# Holding a helical surface with an antibody

How do you grip a helix? Its backbone is largely busy hydrogen-bonding to itself, so a binder must work mostly with the side chains, and here they mix greasy leucines with charged and polar groups that are costly to take out of water. That is the problem posed by our site on 3-hydroxyacyl-CoA dehydrogenase type-2 from Colletotrichum.

Here is the target: MKIEGRTFIVTGGASGIGRGCVNMVILNGGNAAVIDTNSDLGASAATELGTSMKFLHCDINITQSVTNAIKAAVDWAKEAGKPIGGIITAAGIGHSCVARKLNLLDAERVPCSYEHIETVLNVNLRGTLDPIRQLLPHLASVSPEGRDGERVL

And here is the starting antibody Fv: VH: EVKLVESGGGLVQPGGSLRLACATSGFTFSNYGMSWVRQPPGKALEWLGFIRNKENSYTTEYSASVKGRFTISRDNSQSSLYLQMNTLRAEDSATYYCARMALFLIGVLNYWGQGTLVTVSA VL: DIVMTQSPSSLAVSAGEKVTMNCKSSQSLDDLFYFVMTLAWYQQKPGQSPKLLIYWAKMRASGVPDRFTGSGSGTDFALTISSVQAEDLAVYYCKQSRDLFTFGGGTKLEIK

Here is the predicted structure of the unmutated complex.
């Protein structure tokens, strides 16, 4: 997978494993389109990383928000002259989140609520699938004959 | 424009106390960790400690050389960082800098003040 | 505690020469969670505050000329200036951020 000269879309890229992915993309000469809900972190990242990063606020649970963010990422890749090289769906790294909330909030070891479980599942499953499906039409703009190969993530 | 301005330096006797301030502007202060760094005349830089941002509950860490004698605090409503220095010794004589810790550039001090001179002598 | 050792402590070169200064840590500075090297280089010109030069061992900060190159990994790092200019007169500090912060002792660069 070639990173240099390419733009990578990273969901959940402001924190956790997603931030690590952003760091690796930039260290290897790529651009990162960071999709996350934390606008304050995103503004700081853009200032610190300069033209190698663009922050795109997105609530990954809202399909229209994902649509808007993916389109903006694709447009930015065109403006920068660094074509989309892939998408990294790191939003919803949730198994330790559930465990950490229990450790912080419950000395009596009460199971996490069904609401917390559903939040993790929605972010992890939908939050992975929706950005990928939103990106696919933008990659398919090349003729079907020229796109029979699979894109690398 | 990010701006950091230290003040409160001066002459103090051994065993005395001094409180330094770092006035900040041009950024949302509570979003950033802040460090204090000193430099004795003609000597190397020495990190003293930092205070974390709001997301990390403003916790503090100190170098072994000043732990127990120096206290870092912040007033987020005034966008100001402080260093309370107690039980001062001659070896604490230095220029004291405040520096803003980067959020994404992990471990980086990307903005520095001009420094304020502290002289500890009898 | 991580000990940072810089060498040489000082050097003098003519304008246009290539210089390399070294920084060695007592422990690896690799961060396997964020996939970076937790080493930065700072430049301090006479009478000025320190300025960030290199982050993550090898990335130039904004506005830093191409003649400055950071390299290394693990415990051994270097800063290279490919063609020294008069304005490069400074003390150069490495700093680890793997476990709290520690500066090296500095390398003073003089221009003959």
């Amino acid at each position: 997978m070639k990173i240099e000269g390419r733009t990578f879309i990273v969901t959940g890229g402001a924190s956790g494993i997603g931030r690590g992915c952003v760091n690796m993309v930039i260290l290897n000469g790529g651009n990162a389109a960071v999709i996350d809900t934390n606008s304050d972190l995103g503004a700081s990242a853009a200032t610190e990383l300069g033209t190698s990063m663009k922050f795109l606020h997105c609530d990954i649970n809202i399909t229209q928000s994902v649509t808007n963010a993916i389109k903006a990422a694709v447009d930015w890749a065109k403006e920068a002259g660094k074509p989309i090289g892939g998408i990294i769906t790191a939003a919803g790294i949730g198994h330790s989140c559930v465990a950490r909330k229990l450790n912080l909030l419950d000395a009596e070891r009460v199971p996490c609520s069904y609401e917390h479980i559903e939040t993790v599942l929605n972010v992890n499953l939908r939050g992975t699938l929706d950005p990928i499906r939103q990106l696919l039409p933008h990659l398919a703009s090349v003729s079907p004959e020229g796109r029979d190969g699979e894109r690398v993530l | 424009e990010v701006k950091l301005v230290e003040s409160g330096g001066g002459l103090v006797q051994p065993g005395g106390s001094l409180r330094l301030a770092c006035a900040t502007s041009g950024f949302t202060f509570s979003n950033y960790g802040m460090s204090w760094v000193r430099q004795p005349p003609g000597k190397a830089l020495e990190w003293l400690g930092f205070i974390r941002n709001k997301e990390n509950s403003y916790t503090t860490e100190y170098s072994a050389s000043v732990k127990g004698r120096f206290t870092i605090s912040r007033d987020n409503s005034q966008s100001s960082l402080y260093l309370q220095m107690n039980t001062l010794r001659a070896e604490d004589s230095a220029t004291y800098y405040c520096a803003r810790m980067a959020l994404f550039l992990i471990g980086v001090l990307n903005y520095w003040g001009q420094g304020t001179l502290v002289t500890v002598s009898a | 505690d991580i000990v940072m050792t810089q060498s040489p402590s000082s050097l003098a070169v003519s304008a246009g020469e290539k210089v390399t200064m070294n920084c060695k840590s007592s422990q690896s500075l690799d961060d396997l969670f964020y996939f970076v090297m937790t080493l930065a280089w700072y430049q301090q010109k006479p009478g000025q505050s320190p300025k960030l030069l290199i982050y993550w061992a090898k990335m130039r900060a904004s506005g830093v000329p191409d003649r400055f190159t950071g390299s290394g990994s693990g415990t051994d790092f270097a800063l290279t200036i490919s063609s020294v200019q008069a304005e490069d007169l400074a003390v150069y500090y490495c700093k680890q951020s793997r476990d709290l912060f520690t500066f090296g002792g500095g390398t003073k660069l003089e221009i003959k």

Every structure, and every call on whether binding rises, falls or holds, comes from computation rather than measurement. H: and L: mark the binder's heavy and light chains, numbered sequentially rather than by an antibody scheme, and residues without a prefix are the target's. Each mutant is made from the parent, the best design so far.

## The heavy-chain loops and their neighbours

We begin with H:E55K, in CDR-H2, where the glutamate has no lasting contact with the target. With this swap, the binder is predicted to bind much as before. The pose shifts and the lysine grazes S15, probably too lightly to matter. We keep the parent.

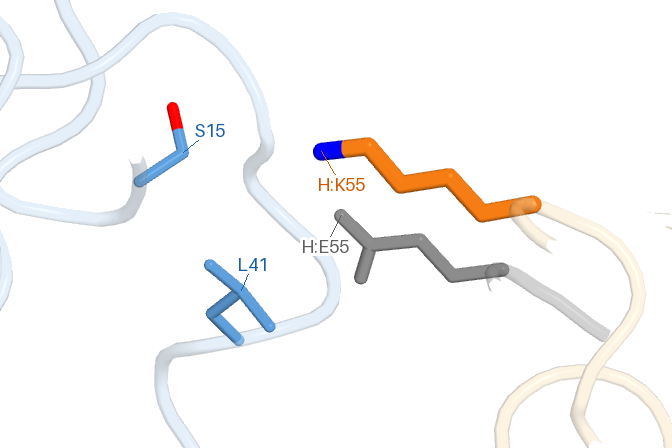
H:E55K beside S15 and L41, with the old side chain gray, the new one orange and target residues blue. Here and below, any dashes link polar atoms that lie close in one sampled model; the text follows the consensus of the predictions, so the two can differ.

Now take H:L103F + H:F104T + L:F33I. In CDR-H3, H:L103 rests on L41 and S44, with backbone hydrogen bonds to R19 and E48. H:F104 lies against A14, R19, L41, A45 and L49, with a backbone bond to E48, while L:F33 in CDR-L1 skims G16 and G20. The computed verdict is an impaired binder, so the parent stays. No reliable pose emerges. I suspect the lost ring at H:104, but these swaps cannot be separated.

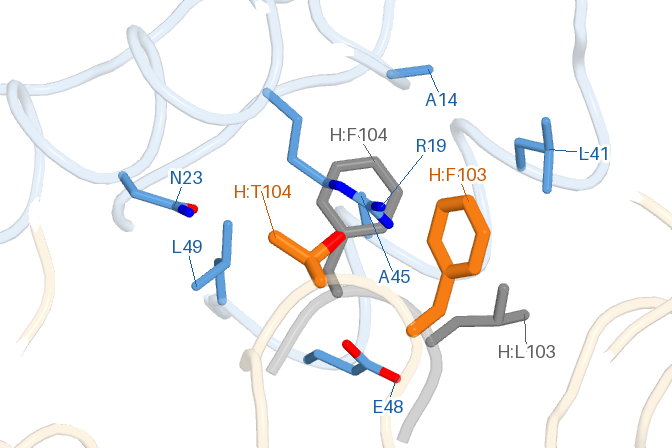
H:F104T and H:L103F among target residues including R19, L41, E48 and L49.

H:N110F replaces a CDR-H3 asparagine that just reaches E48. Swapping it in is expected to leave an equally good binder. The ring settles against T47 and E48, polar partners that perhaps offer it little reward, and the swap is not kept.

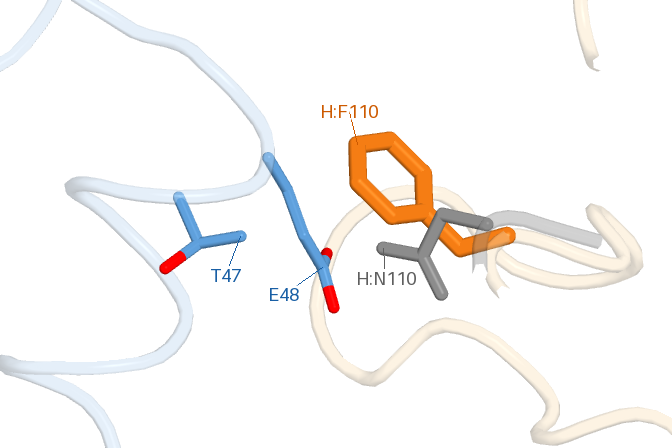
H:N110F with T47 and E48.

Consider H:L103P + L:Y34F + L:F35L. Besides the leucine on L41 and S44, this changes two CDR-L1 aromatics: L:Y34, which leans on R19 and makes a backbone bond to N23, and L:F35, which covers G20 and M24. So here's the deal: predicted binding is worse, and we keep the parent. The pose is uncertain. Proline lacks an amide hydrogen and may distort the loop, though either light-chain swap could also be responsible.

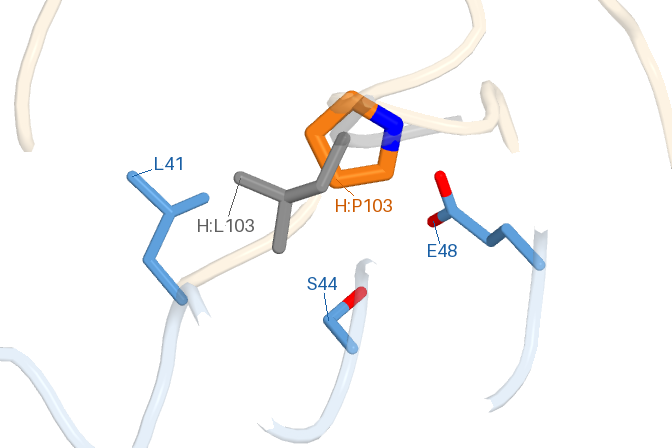
H:L103P with L41, S44 and E48.

H:I106L alters a CDR-H3 residue that brushes R19 and N23. Following this swap, the target is predicted to be bound about as well as by the parent, which stays. Leucine still brushes R19, while neighbouring H:L105 loses its backbone bond to E48, apparently at little net cost.

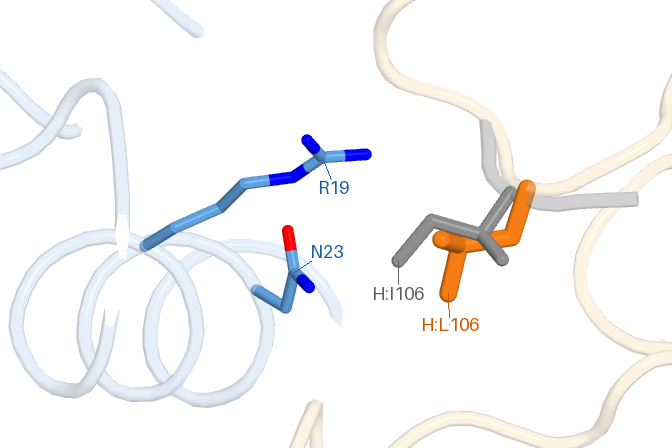
H:I106L with R19 and N23.

H:A102G removes a methyl group from a CDR-H3 residue in faint contact with E48. With it, the modelled binder may well bind just as before. Glycine keeps that faint contact, suggesting the methyl contributes little. The parent is unchanged.

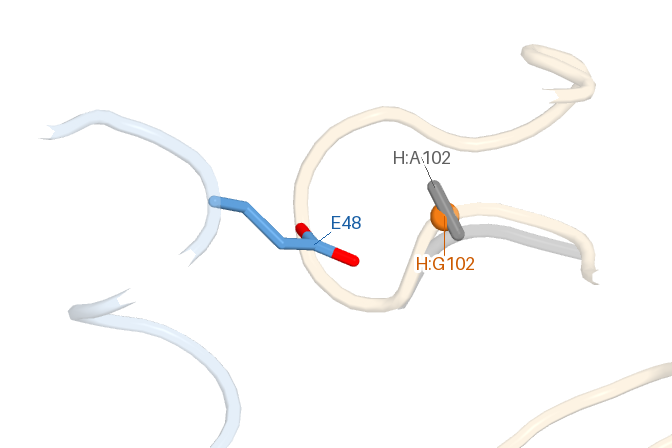
H:A102G beside E48.

In CDR-H1, H:Y32R replaces a tyrosine hydrogen-bonded to S44. The predicted verdict is an impaired binder, and the swap is dropped. Perhaps a long, charged side chain is poorly accommodated here, but without a trustworthy pose the contacts cannot tell us.

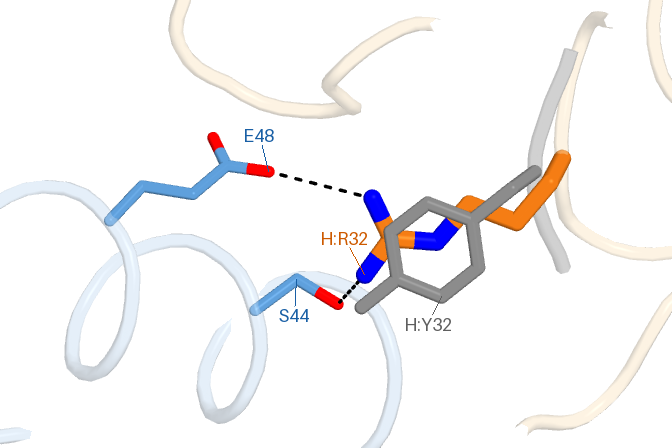
H:Y32R with S44 and E48.

## The middle of CDR-H3

H:F104Y adds a hydroxyl to the ring lying among A14, R19, L41, A45 and L49. Swapping it in is predicted to give a stronger binder, and this mutant becomes the parent.

The tyrosine gives up A14 but keeps the other contacts, and now both touches and hydrogen-bonds to N23. It also gains a backbone bond to R19 as H:L103 loses its own. The likely advantage is that tyrosine serves both sides of this site's chemistry, offering a ring to the nonpolar surface and a hydroxyl to an amide.

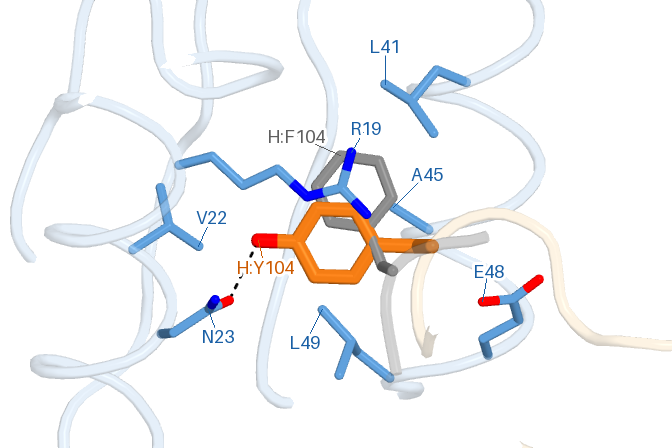
H:F104Y among target residues including R19, N23, L41, A45, E48 and L49.

Next door, H:L103M changes the leucine that rests on L41 and S44 and retains its backbone bond to E48. Here the story is that computed binding is about the same. Methionine makes the same contacts, as seems reasonable for a similarly sized nonpolar residue, and we do not carry it forward.

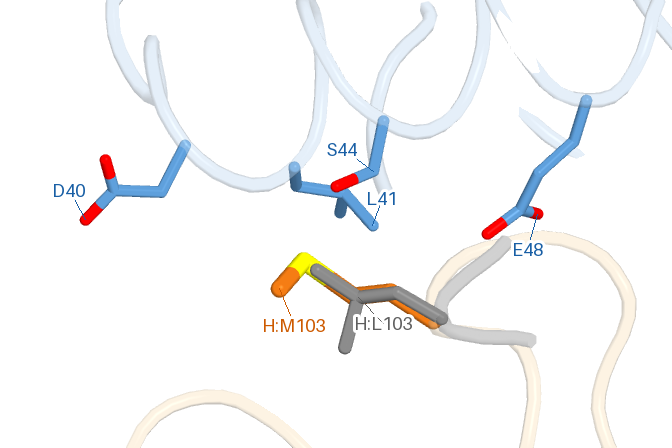
H:L103M with D40, L41, S44 and E48.

H:Y104L puts leucine in place of the tyrosine spanning R19, N23, L41, A45 and L49. Following this swap, the target is expected to be bound far worse than by the parent, so tyrosine stays. No dependable pose is found. Leucine probably lacks the reach and flat face of either aromatic residue, and its side chain cannot hydrogen-bond to N23.

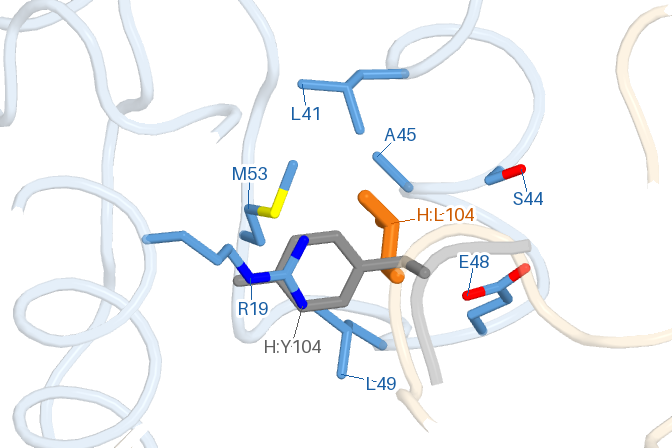
H:Y104L among target residues including R19, L41, A45, E48 and L49.

## Around the target's L41 and S44

Now for H:Y32L + H:Y111L + L:F33Q. H:Y32 hydrogen-bonds to S44, while neither H:Y111 in CDR-H3 nor L:F33 holds a steady contact in this parent. With these swaps, the binder is predicted to bind more avidly, and all three pass into the new parent.

Yet none of the new residues steadily touches the target, so the contacts do not explain the gain, and no single swap earns the credit. The bond to S44 does appear dispensable in this combination.

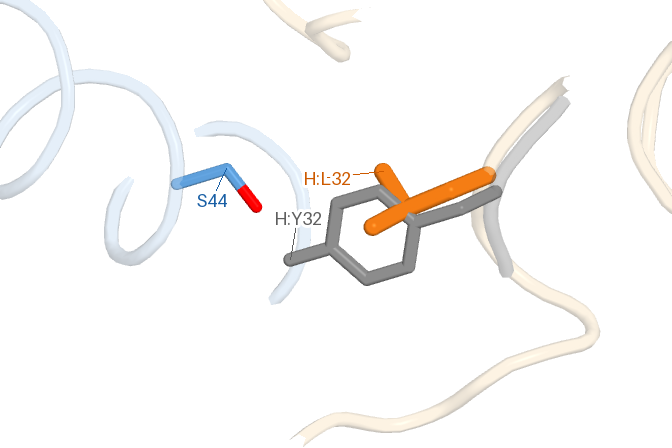
H:Y32L beside S44.

H:L103A shortens the side chain lying on L41 and S44 to a methyl group. The computed verdict is an improved binder, which becomes the parent. Alanine loses that packing but preserves the backbone bond to E48. I infer that the backbone is what matters here, and a small side chain may let the loop settle more comfortably.

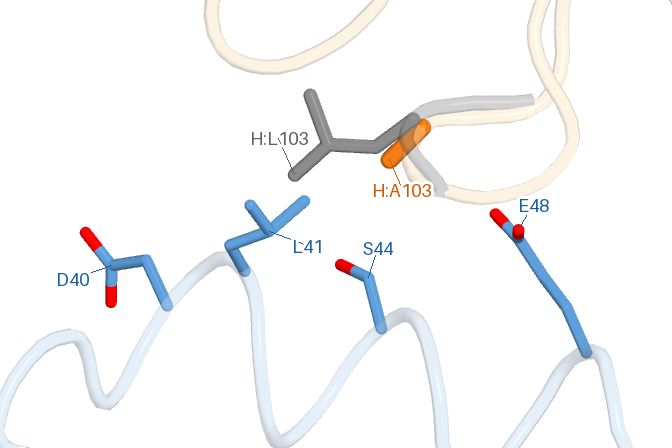
H:L103A with D40, L41, S44 and E48.

H:A103L + L:Y34F + L:F35Y changes that alanine, bonded to E48, along with the tyrosine at R19 and N23 and the phenylalanine over G20 and M24. Swapping these in is expected to leave a weaker binder, so the parent stands. Leucine regains L41 and S44, and both rings keep their partners. Undoing the alanine swap plausibly explains some of the loss, though the hydroxyl changes may contribute.

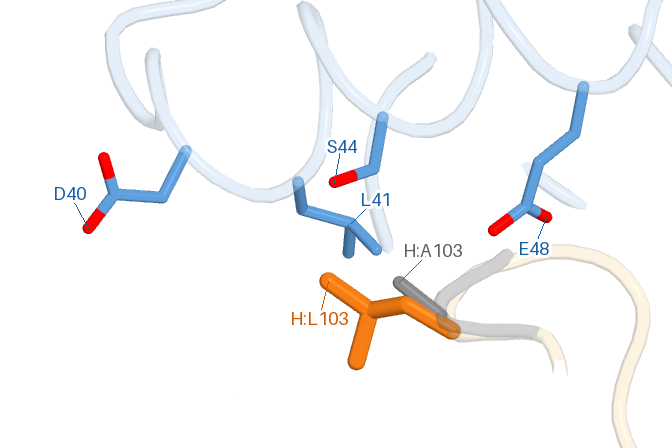
H:A103L with D40, L41, S44 and E48.

H:A103S + H:Y104K + H:N110M replaces the same alanine, the tyrosine reaching from N23 to L49, and the asparagine grazing E48. Here's how it comes out: predicted binding is far worse, and none of it is kept. There is no convincing pose. Trading the ring for a positive charge near R19 is my main suspect, although this mutant does not isolate it.

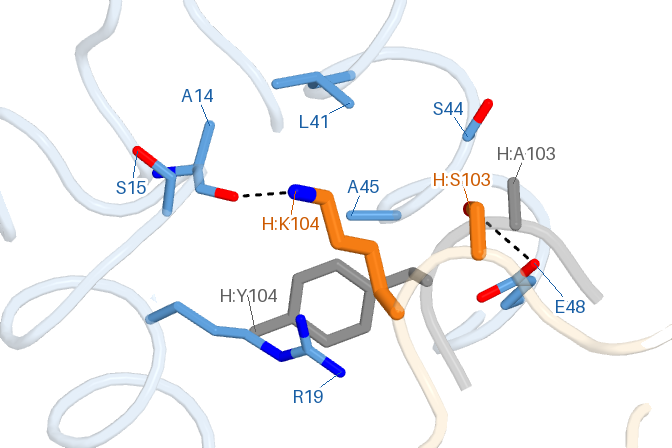
H:Y104K and H:A103S among target residues including R19, L41, S44, A45 and E48.

## The light-chain side

L:Y55D changes a framework tyrosine that sits against L49. Following this swap, the target is predicted to be bound far worse than by the parent, which we retain. Aspartate makes no lasting contact. It probably leaves L49 less covered, and its negative charge may be unwelcome near E48.

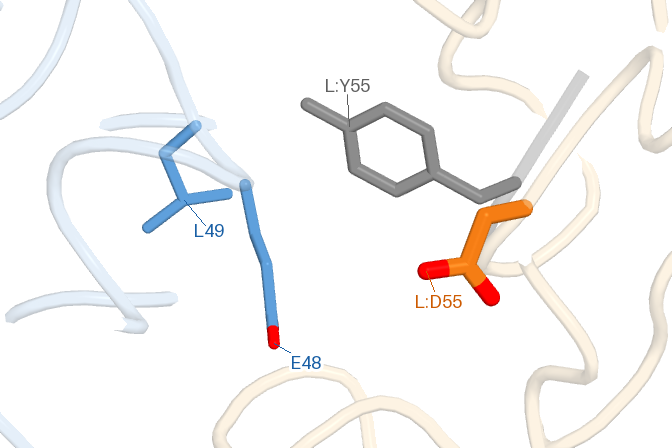
L:Y55D with E48 and L49.

Take H:L105Y + L:F35I + L:V36R. H:L105 lies against E48 and L49, with a backbone bond to E48, while L:F35 covers G20 and M24 and L:V36 meets N23. With these swaps, the binder is expected to bind far less avidly, and the parent stays. The pose cannot be assigned with confidence. Tyrosine and arginine may crowd the interface, and isoleucine may cover the glycine less well than a ring, but we cannot apportion the blame.

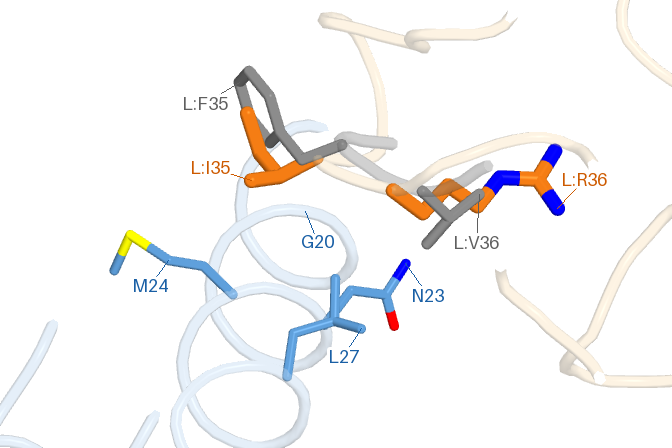
L:F35I and L:V36R with G20, N23, M24 and L27.

## The interface as a whole

The best design carries H:Y32L + H:L103A + H:F104Y + H:Y111L + L:F33Q. It is predicted to bind far better than the starting antibody, with moderate confidence in the modelled interface.

Here is its sequence: VH: EVKLVESGGGLVQPGGSLRLACATSGFTFSNLGMSWVRQPPGKALEWLGFIRNKENSYTTEYSASVKGRFTISRDNSQSSLYLQMNTLRAEDSATYYCARMAAYLIGVLNLWGQGTLVTVSA VL: DIVMTQSPSSLAVSAGEKVTMNCKSSQSLDDLQYFVMTLAWYQQKPGQSPKLLIYWAKMRASGVPDRFTGSGSGTDFALTISSVQAEDLAVYYCKQSRDLFTFGGGTKLEIK

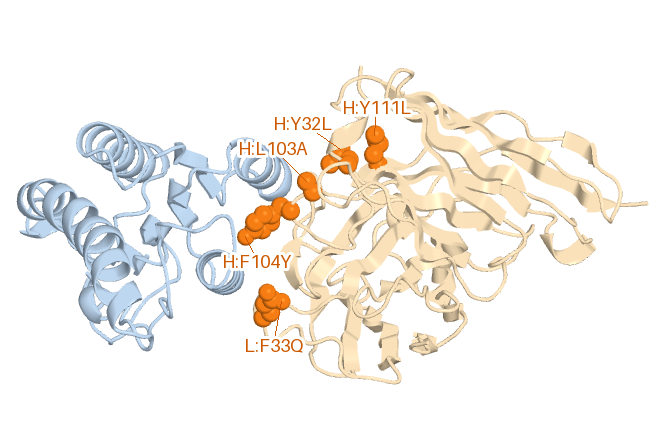
The whole final complex, with the target pale blue, the binder pale orange and side chains that differ from the start as orange spheres.

So what does this target want? The predictions favor a CDR-H3 that makes backbone hydrogen bonds to E48 from H:103 through H:105. They prefer a small alanine at H:103 and tyrosine at H:104, packing against R19, L41, A45 and L49 while hydrogen-bonding to N23. Leucine remains at H:105, though it is never varied alone.

On the light chain, they favor keeping tyrosine at L:55 against L49. The aromatics L:Y34 and L:F35 and the compact L:V36 cover the helix from R19 to M24, but are tested only in combinations. L:W56, L:K58 and L:M59 extend the interface over L27 and are untested.

The predictions argue against a nonaromatic residue at H:104, aspartate at L:55 and arginine at H:32. They also caution against adding bulk just to make contact, since extra packing brings no computed gain at H:110, and H:103 does better with less.